The target is the iron (III) ABC transporter periplasmic binding protein from Pseudomonadota.

Target sequence: MTHSPWSAAGKKRLNELPKPAAGTRPLKVFVYDSGEDKPFTSGKYAMPTAIIEAAGGKNVMEAVDTSWGTTSWESVAATEPDFIILLDYQTGSGADALRHFLENHPLMKLTPAVQHHRYLKLQYAELTPGPANVDAVEKLARAMYPSTAK

Starting minibinder sequence: SNNDDEMKLEVEFIDKDGKTQKITATGLEMDSAEPDYATFTYEEDGKEKTIKLSEDDIISMKYIN

Predicted complex (target, then binder):
Amino acid sequence: MTHSPWSAAGKKRLNELPKPAAGTRPLKVFVYDSGEDKPFTSGKYAMPTAIIEAAGGKNVMEAVDTSWGTTSWESVAATEPDFIILLDYQTGSGADALRHFLENHPLMKLTPAVQHHRYLKLQYAELTPGPANVDAVEKLARAMYPSTAK
Amino acid sequence: SNNDDEMKLEVEFIDKDGKTQKITATGLEMDSAEPDYATFTYEEDGKEKTIKLSEDDIISMKYIN
């Protein structure tokens, strides 16, 4: 707890988000930015880790001592992600191409996230430091922990 | 790691005919470009199906075991 990435107003909004029931393990989240031979993803020091934690989840790559980088599909699959953030770079098929690749990848297709189609499509600007980060936390929390009633 | 029943959602909603329906969804996809919509995956008669619902048509969602 050396430094919070959130302003006072941001903390207030985050405290108002739906939370998983006490004692529930955090959902494991994989961030899929790009890459087919090897995934490009977010590690310990990138903004997505802070966003995922604020939404009540756990970044499957948080143990990797880096910001953004590549890893192996074997490493990602072994974490058994419950939920996948897909970067939706516009033009062409974007996030749908990423989802299609995962659903046909021999290891990733077996993960809980892919078996259950648990996805959130986000834009790059929502996952890098900037004004949209609290909005991204809210969107992710709604996707991972849907509220019970309107 | 094969406990796929932990993440089931009971979704109650109003269908296109204005009738209340309920599904047990095993999957959820959302898109930040369409924040008022959610696409659910569920099984019916042994077949996987999807339904895209407006937030306005969703009465409730809750996790069940």

All structures and effects on binding described here are computer predictions, not measurements.

What does Glu29Leu do in the binder's second strand?

Predicted binding is about the same. Glu29 forms salt bridges with the target's Arg99 and Lys121 but sits near the like charge of its Asp96. Leucine gives up attraction and repulsion alike, resting against the target's Tyr119 and Lys121, so the effects may cancel. The starting design remains the parent, the best design so far and the basis for the next variant.

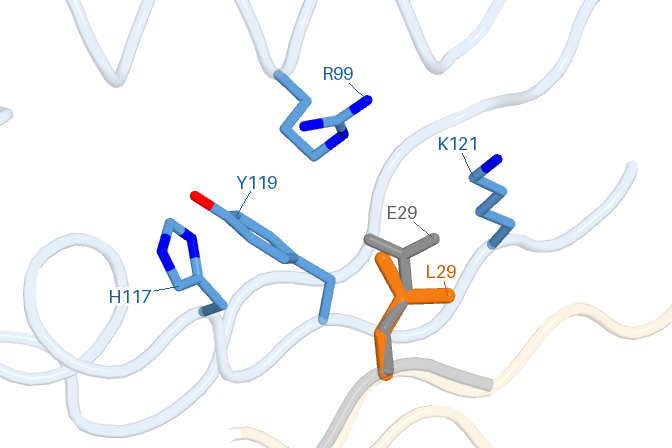
Glu29Leu, with the old side chain in gray, the new one in orange and the target's Arg99, His117, Tyr119 and Lys121 in blue. Here and below, any dashes link polar atoms that lie close in one sampled model; the text counts only contacts that most of the models share.

How does the binder fare with the loop substitution Met7Val?

It is expected to be a weaker binder, and valine is not kept. Met7 lies against the target's Leu27 and Arg118, whereas the variant cannot be placed reliably on the target. A short, branched side chain may lack the necessary reach.

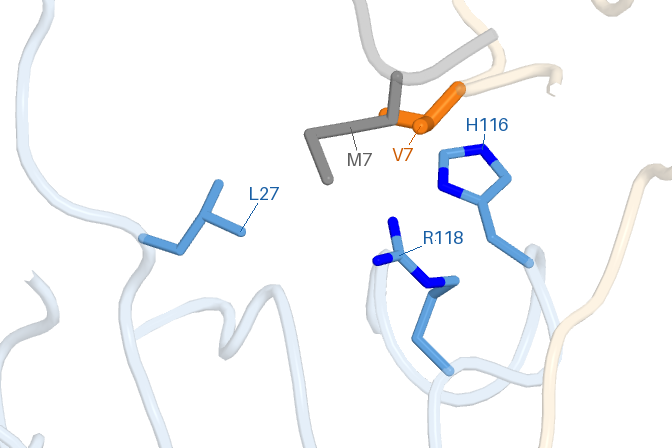
Met7Val beside the target's Leu27, His116 and Arg118.

What about Tyr63Phe in the fifth strand?

The predicted effect is negative, so the parent stands. Tyr63 touches the target's Tyr145 and Pro146 and hydrogen bonds to the backbone of its Met144. Without the hydroxyl, no dependable binding arrangement emerges, suggesting that a wholly nonpolar ring is a poor fit here.

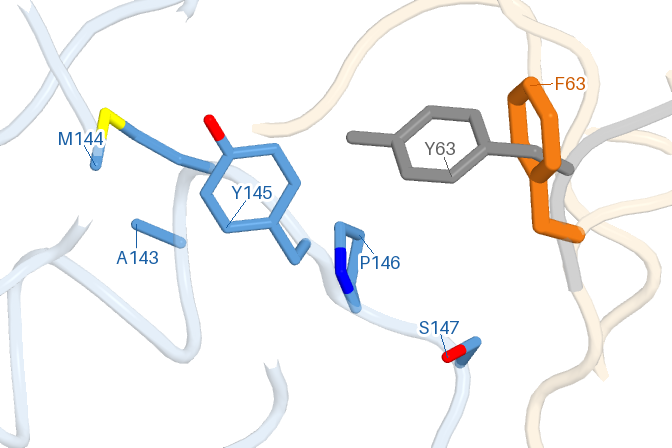
Tyr63Phe with the target segment from Ala143 to Ser147.

Does Asp56Gln make a difference?

Expected affinity hardly moves, and the parent is retained. Neither residue at this loop position contacts the target consistently, which may be why the charge matters little. The binder's Asn3 picks up a contact with the target's Leu27, without evident benefit.

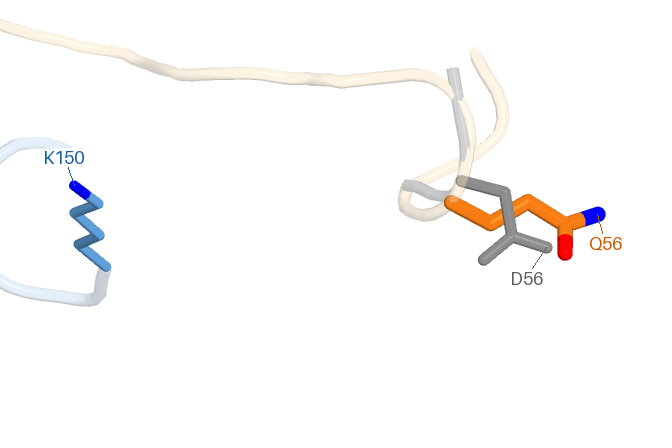
Asp56Gln shown with the target's Lys150.

What is the effect of Met30Tyr in the second strand?

It is expected to reduce affinity, so methionine stays. Met30 pairs its backbone with the target's Tyr119 and Lys121, as neighboring strands do in a sheet, while its side chain meets the target's Arg142 and Ala143. The variant's placement is uncertain, perhaps because a rigid ring cannot fit where flexible methionine does.

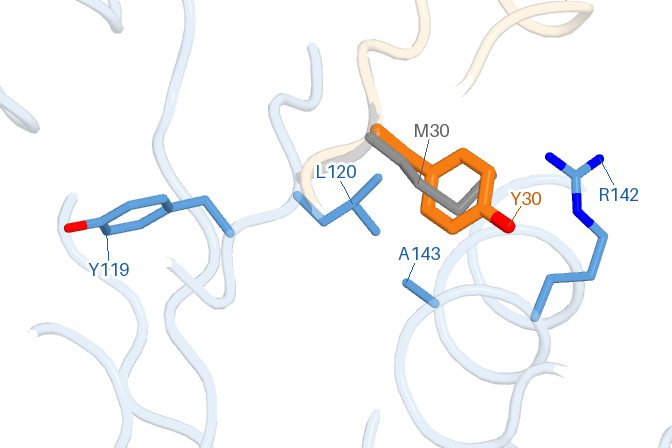
Met30Tyr among the target's Tyr119, Leu120, Arg142 and Ala143.

And Thr26Phe, in the same strand?

The predicted effect is neutral, leaving the parent in place. Thr26 makes a hydrogen bond through its backbone to the target's Arg118, while phenylalanine only grazes the target's Gln115, His116 and His117. The larger side chain seems to find little surface to bury itself against.

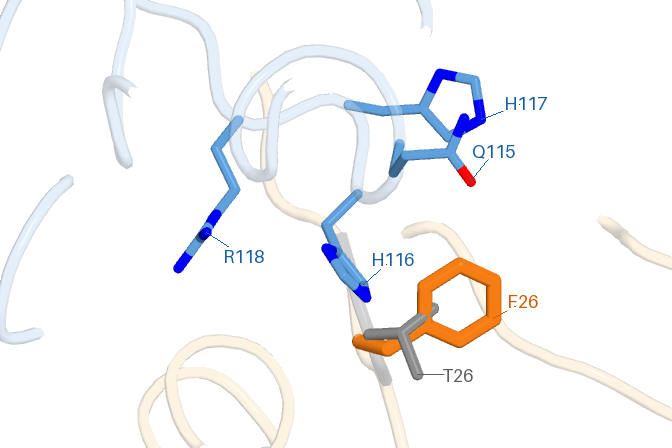
Thr26Phe next to the target's Gln115, His116, His117 and Arg118.

What happens with Tyr63Gln?

Predicted binding is stronger, and this variant becomes the parent. Glutamine loses the tyrosine's contacts and forms no lasting ones of its own. Elsewhere, the binder's Glu6 replaces its Asp4 against the target's His116, and the binder's Glu48 settles against the target's His117. Taken with the phenylalanine result, this hints that position 63 prefers a polar group, though the local contacts do not explain the gain.

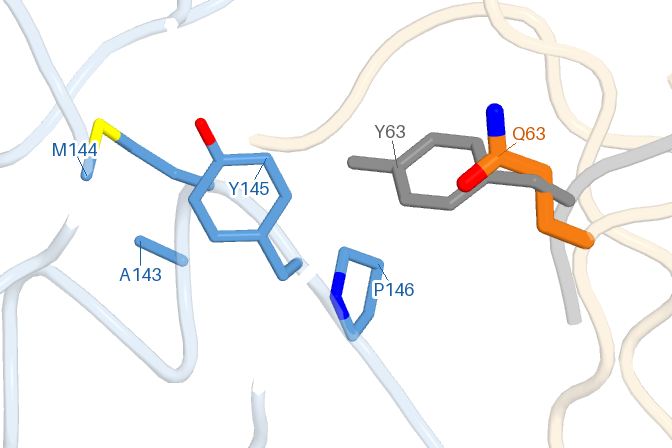
Tyr63Gln with the target's Ala143, Met144, Tyr145 and Pro146.

How does the loop substitution Glu6Ala compare with this parent?

The variant is expected to be a much stronger binder and is carried forward. Both glutamate and alanine lie against the target's His116, and the binder's Met30 loses its contact with the target's Arg142, so the contacts offer no clear reason for so large a gain. One possibility is that alanine avoids the cost of stripping water from a charged group.

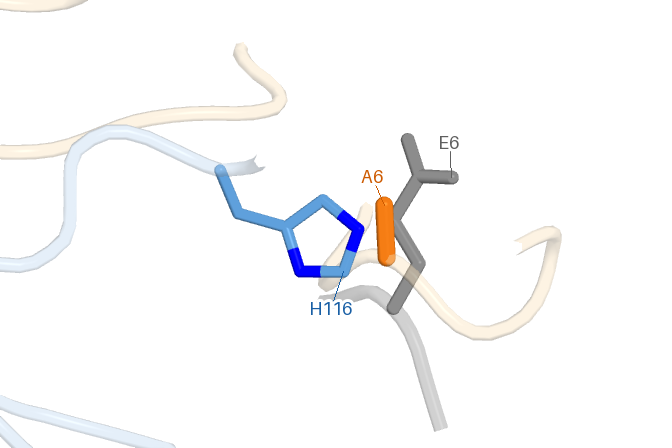
Glu6Ala beside the target's His116.

What does Glu29Leu do now that Ala6 and Gln63 are present?

This time it is expected to enhance affinity, and leucine joins the parent. It again trades the salt bridges and the repulsion from the target's Asp96 for nonpolar contact with the target's Tyr119 and Lys121. Now, however, the binder's Asp31 takes up a salt bridge with Lys121. That compensation may be why a previously neutral substitution helps in this background.

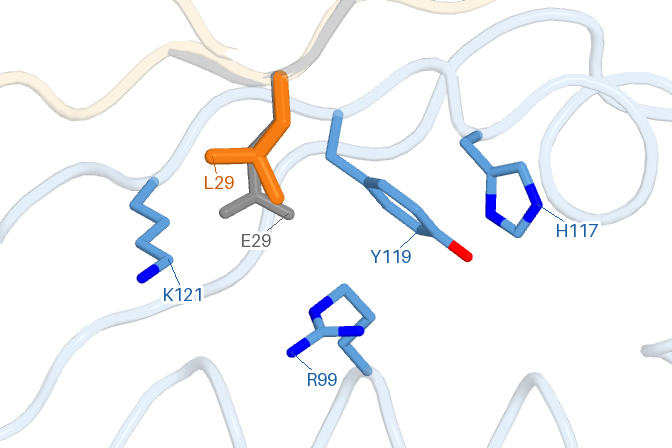
Glu29Leu with the target's Arg99, His117, Tyr119 and Lys121.

What comes of Gly27Thr + Ile59Phe, in the second and fifth strands?

Predicted binding is far weaker, and both are discarded. In the parent, Gly27 lightly brushes the target's His116, His117 and Arg118, and Ile59 just reaches its Ala149. The variant has no reliable placement. Threonine might crowd the paired strands, but the two substitutions' effects cannot be separated.

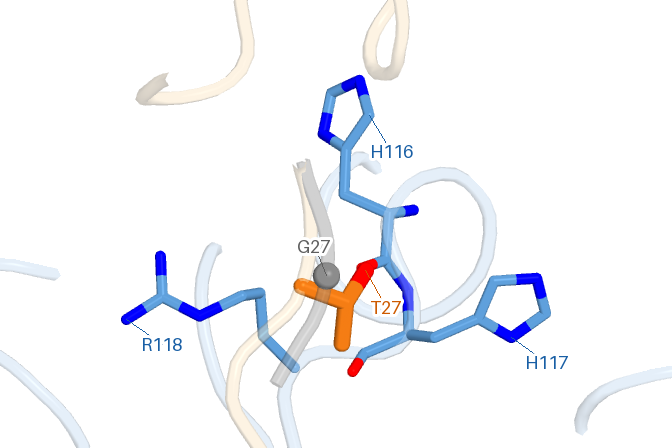
Gly27Thr, with the variant overlaid on the parent's pose, near the target's His116, His117 and Arg118.

How about Leu9Ile + Asp31Pro, in the first and second strands?

The predicted effect is strongly negative, so the parent is unchanged. Leu9 normally touches the target's Pro146, and Asp31 pairs with its Lys121 despite lying near its Asp88. No convincing complex is found for the variant. Proline removes both the charge and a backbone NH and tends to distort strands, making it a plausible culprit, although this pair alone cannot establish that.

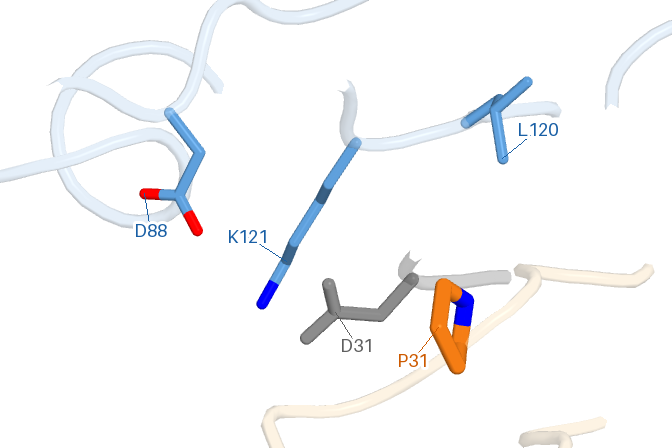
Asp31Pro, with the variant overlaid on the parent's pose, near the target's Asp88, Leu120 and Lys121.

What does Gly27His do as a single substitution?

It is expected to reduce affinity sharply, and glycine is kept. Where glycine skims the target's His116 to Arg118, histidine leaves the binder without a well-defined position. Both variants that add a side chain here fare badly, which suggests that there is little room for one.

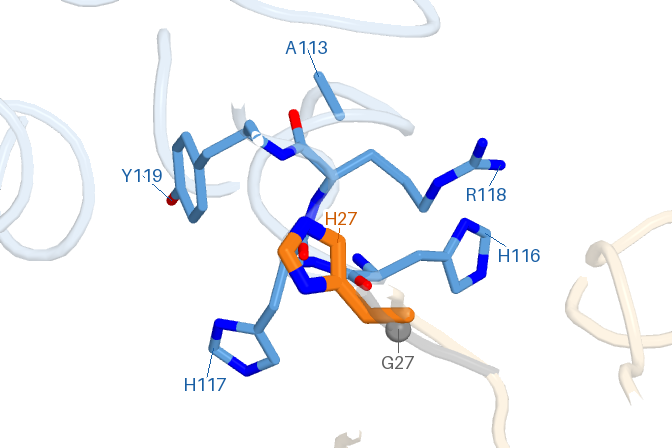
Gly27His, overlaid on the parent's pose, with the target's Ala113 and His116 to Tyr119.

What follows from Leu28Ile + Met61Leu, in the second and fifth strands?

The predicted effect is positive, and the pair enters the parent. Ile28 keeps the backbone hydrogen bonds to the target's His117 and Tyr119 and the contact with its Pro146, but touches its Phe83 in place of Ala143. Leu61 preserves methionine's contact with Pro146 and backbone pairing with the target's Thr148, and also nestles against that threonine.

The binder shifts as well. Its Ala6 moves from the target's His116 to Asp82, its Met7 leaves Pro146 for the target's Phe83 and Met144, and its Leu29 parts from the target's Lys121. A snugger nonpolar fit may account for the gain, but neither substitution can be credited alone.

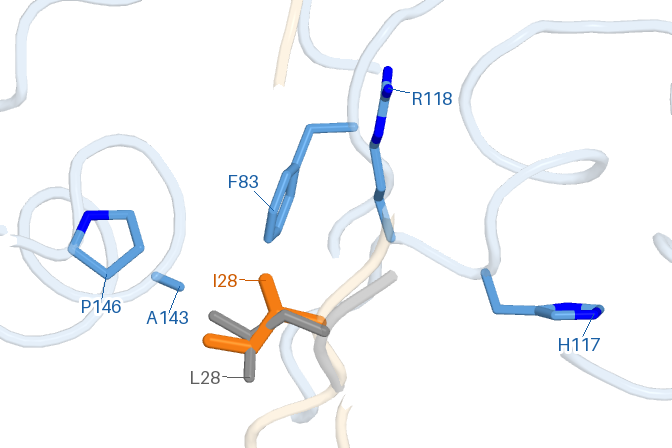
Leu28Ile among the target's Phe83, His117, Arg118, Ala143 and Pro146.

Does Ile59Met change anything in the fifth strand?

Predicted binding is essentially unchanged, so isoleucine remains. Ile59 makes only glancing contact with the target's Ala149 and Lys150, whereas methionine gains a backbone hydrogen bond with Lys150. That residue ends the target chain and may be too mobile for the bond to add much.

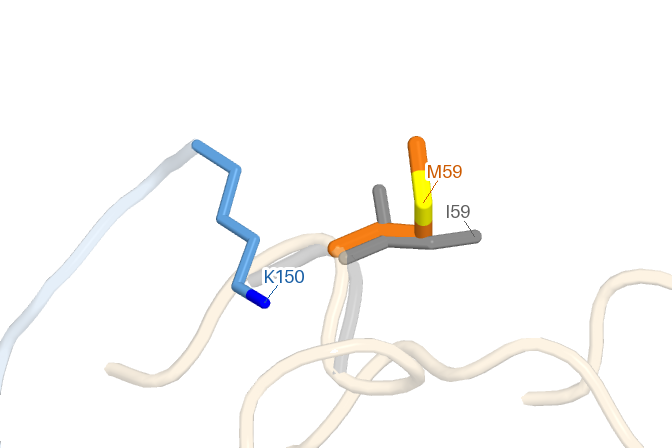
Ile59Met beside the target's Lys150.

What about Leu9Ile on its own?

It is expected to bind about as well as the parent and is not adopted. Either side chain rests on the target's Pro146. The binder's Gln63 gains a hydrogen bond to the backbone of the target's Tyr145, while its Ala6 loses touch with the target's Asp82. This tolerance points to proline as the problem in Leu9Ile + Asp31Pro, although the parent has since changed.

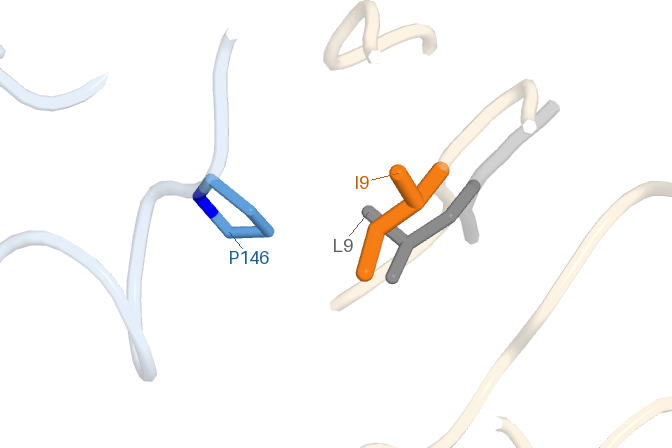
Leu9Ile with the target's Pro146.

How does Thr41Asn + Leu61Tyr fare, in the third and fifth strands?

This variant is expected to be a much weaker binder and is dropped. Asn41 touches the target's His117 just as threonine does. Tyr61 keeps the contact with the target's Pro146 and reaches its Ser147 and Lys150, but loses both packing and backbone pairing with its Thr148. The binder shifts, taking its Met7 away from the target's Phe83 and Met144. The bulky tyrosine seems the likelier cause, though it is not tested alone.

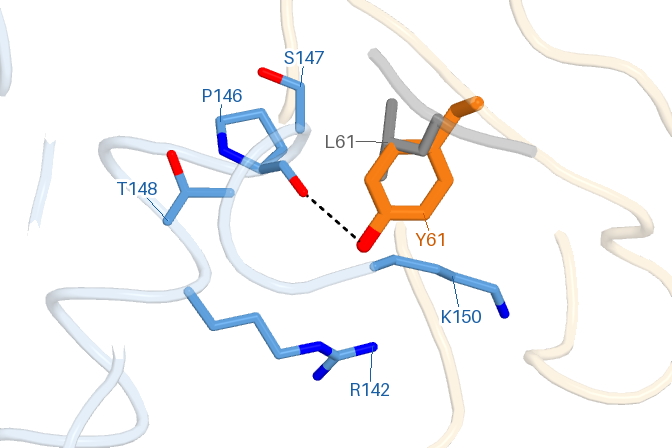
Leu61Tyr with the target's Arg142, Pro146, Ser147, Thr148 and Lys150.

What is the result of Leu61Asn?

Predicted binding is much weaker, and leucine stays. Asparagine is similar in size but polar. It still touches the target's Pro146, yet loses the packing and backbone hydrogen bond with its Thr148. New contacts from the binder's Ile28 and Leu29 to the target's Ala143 and Lys121 do not make up for this. Position 61 appears to need a medium-sized nonpolar side chain to hold its strand against the target.

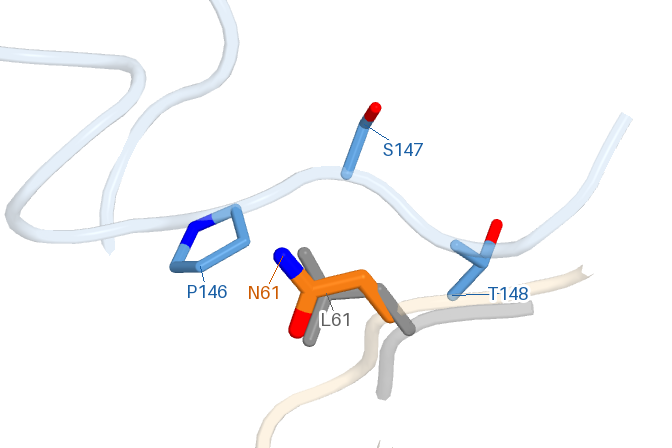
Leu61Asn beside the target's Pro146, Ser147 and Thr148.

What does Leu9Trp do in the first strand?

It is expected to reduce affinity greatly, so the parent stands. Tryptophan adds the target's Arg118 to leucine's contact with Pro146, but the binder moves. Its Met7 loses its packing against the target's Phe83 and Arg118, and its Ala6 returns from the target's Asp82 to His116. The large ring may displace Met7, costing more than it adds.

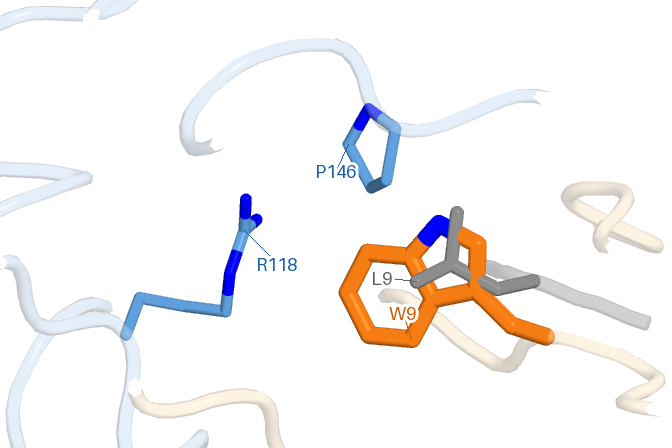
Leu9Trp with the target's Arg118 and Pro146.

Which design is best overall?

It carries Glu6Ala + Leu28Ile + Glu29Leu + Met61Leu + Tyr63Gln. Its predicted binding is far stronger than that of the starting design, and its interface is modelled with confidence.

Final sequence: SNNDDAMKLEVEFIDKDGKTQKITATGILMDSAEPDYATFTYEEDGKEKTIKLSEDDIISLKQIN

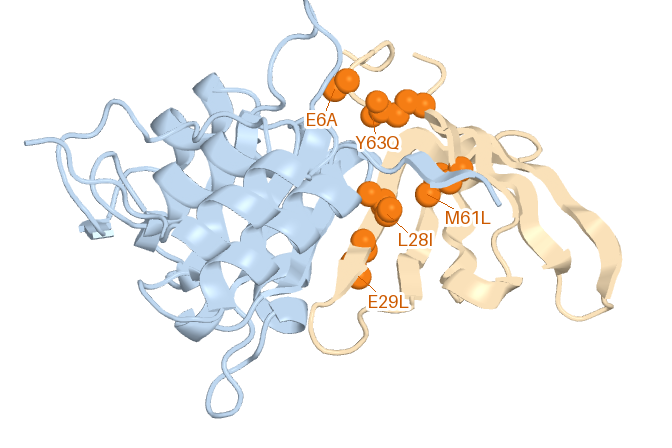
The whole final complex, with the target in pale blue, the binder in pale orange and the side chains that differ from the start as orange spheres.

What does this target want from a binder?

The predictions favor two stretches of backbone pairing: binder residues 28, 30 and 32 along the target's His117, Tyr119 and Lys121, and binder residue 61 against the target's Thr148. Around them, they favor nonpolar side chains of moderate size. The binder's Met7 and Ile28 cover the target's Phe83, its Leu9, Ile28 and Leu61 gather around the target's Pro146, and its Met30 meets the target's Ala143. Isoleucine serves about equally well at position 9.

Elsewhere on the binder, they favor alanine over glutamate at 6, glycine at 27 and polar glutamine at 63. Leucine at 29, against the target's Tyr119, is preferred in the background where Asp31 supplies the salt bridge to the target's Lys121.

They argue against shortening Met7 to valine, putting large rings at 9, 27 or 30, and using asparagine at 61 or phenylalanine at 63. Proline at 31 and tyrosine at 61 are probably also best avoided, though each appears only alongside another substitution.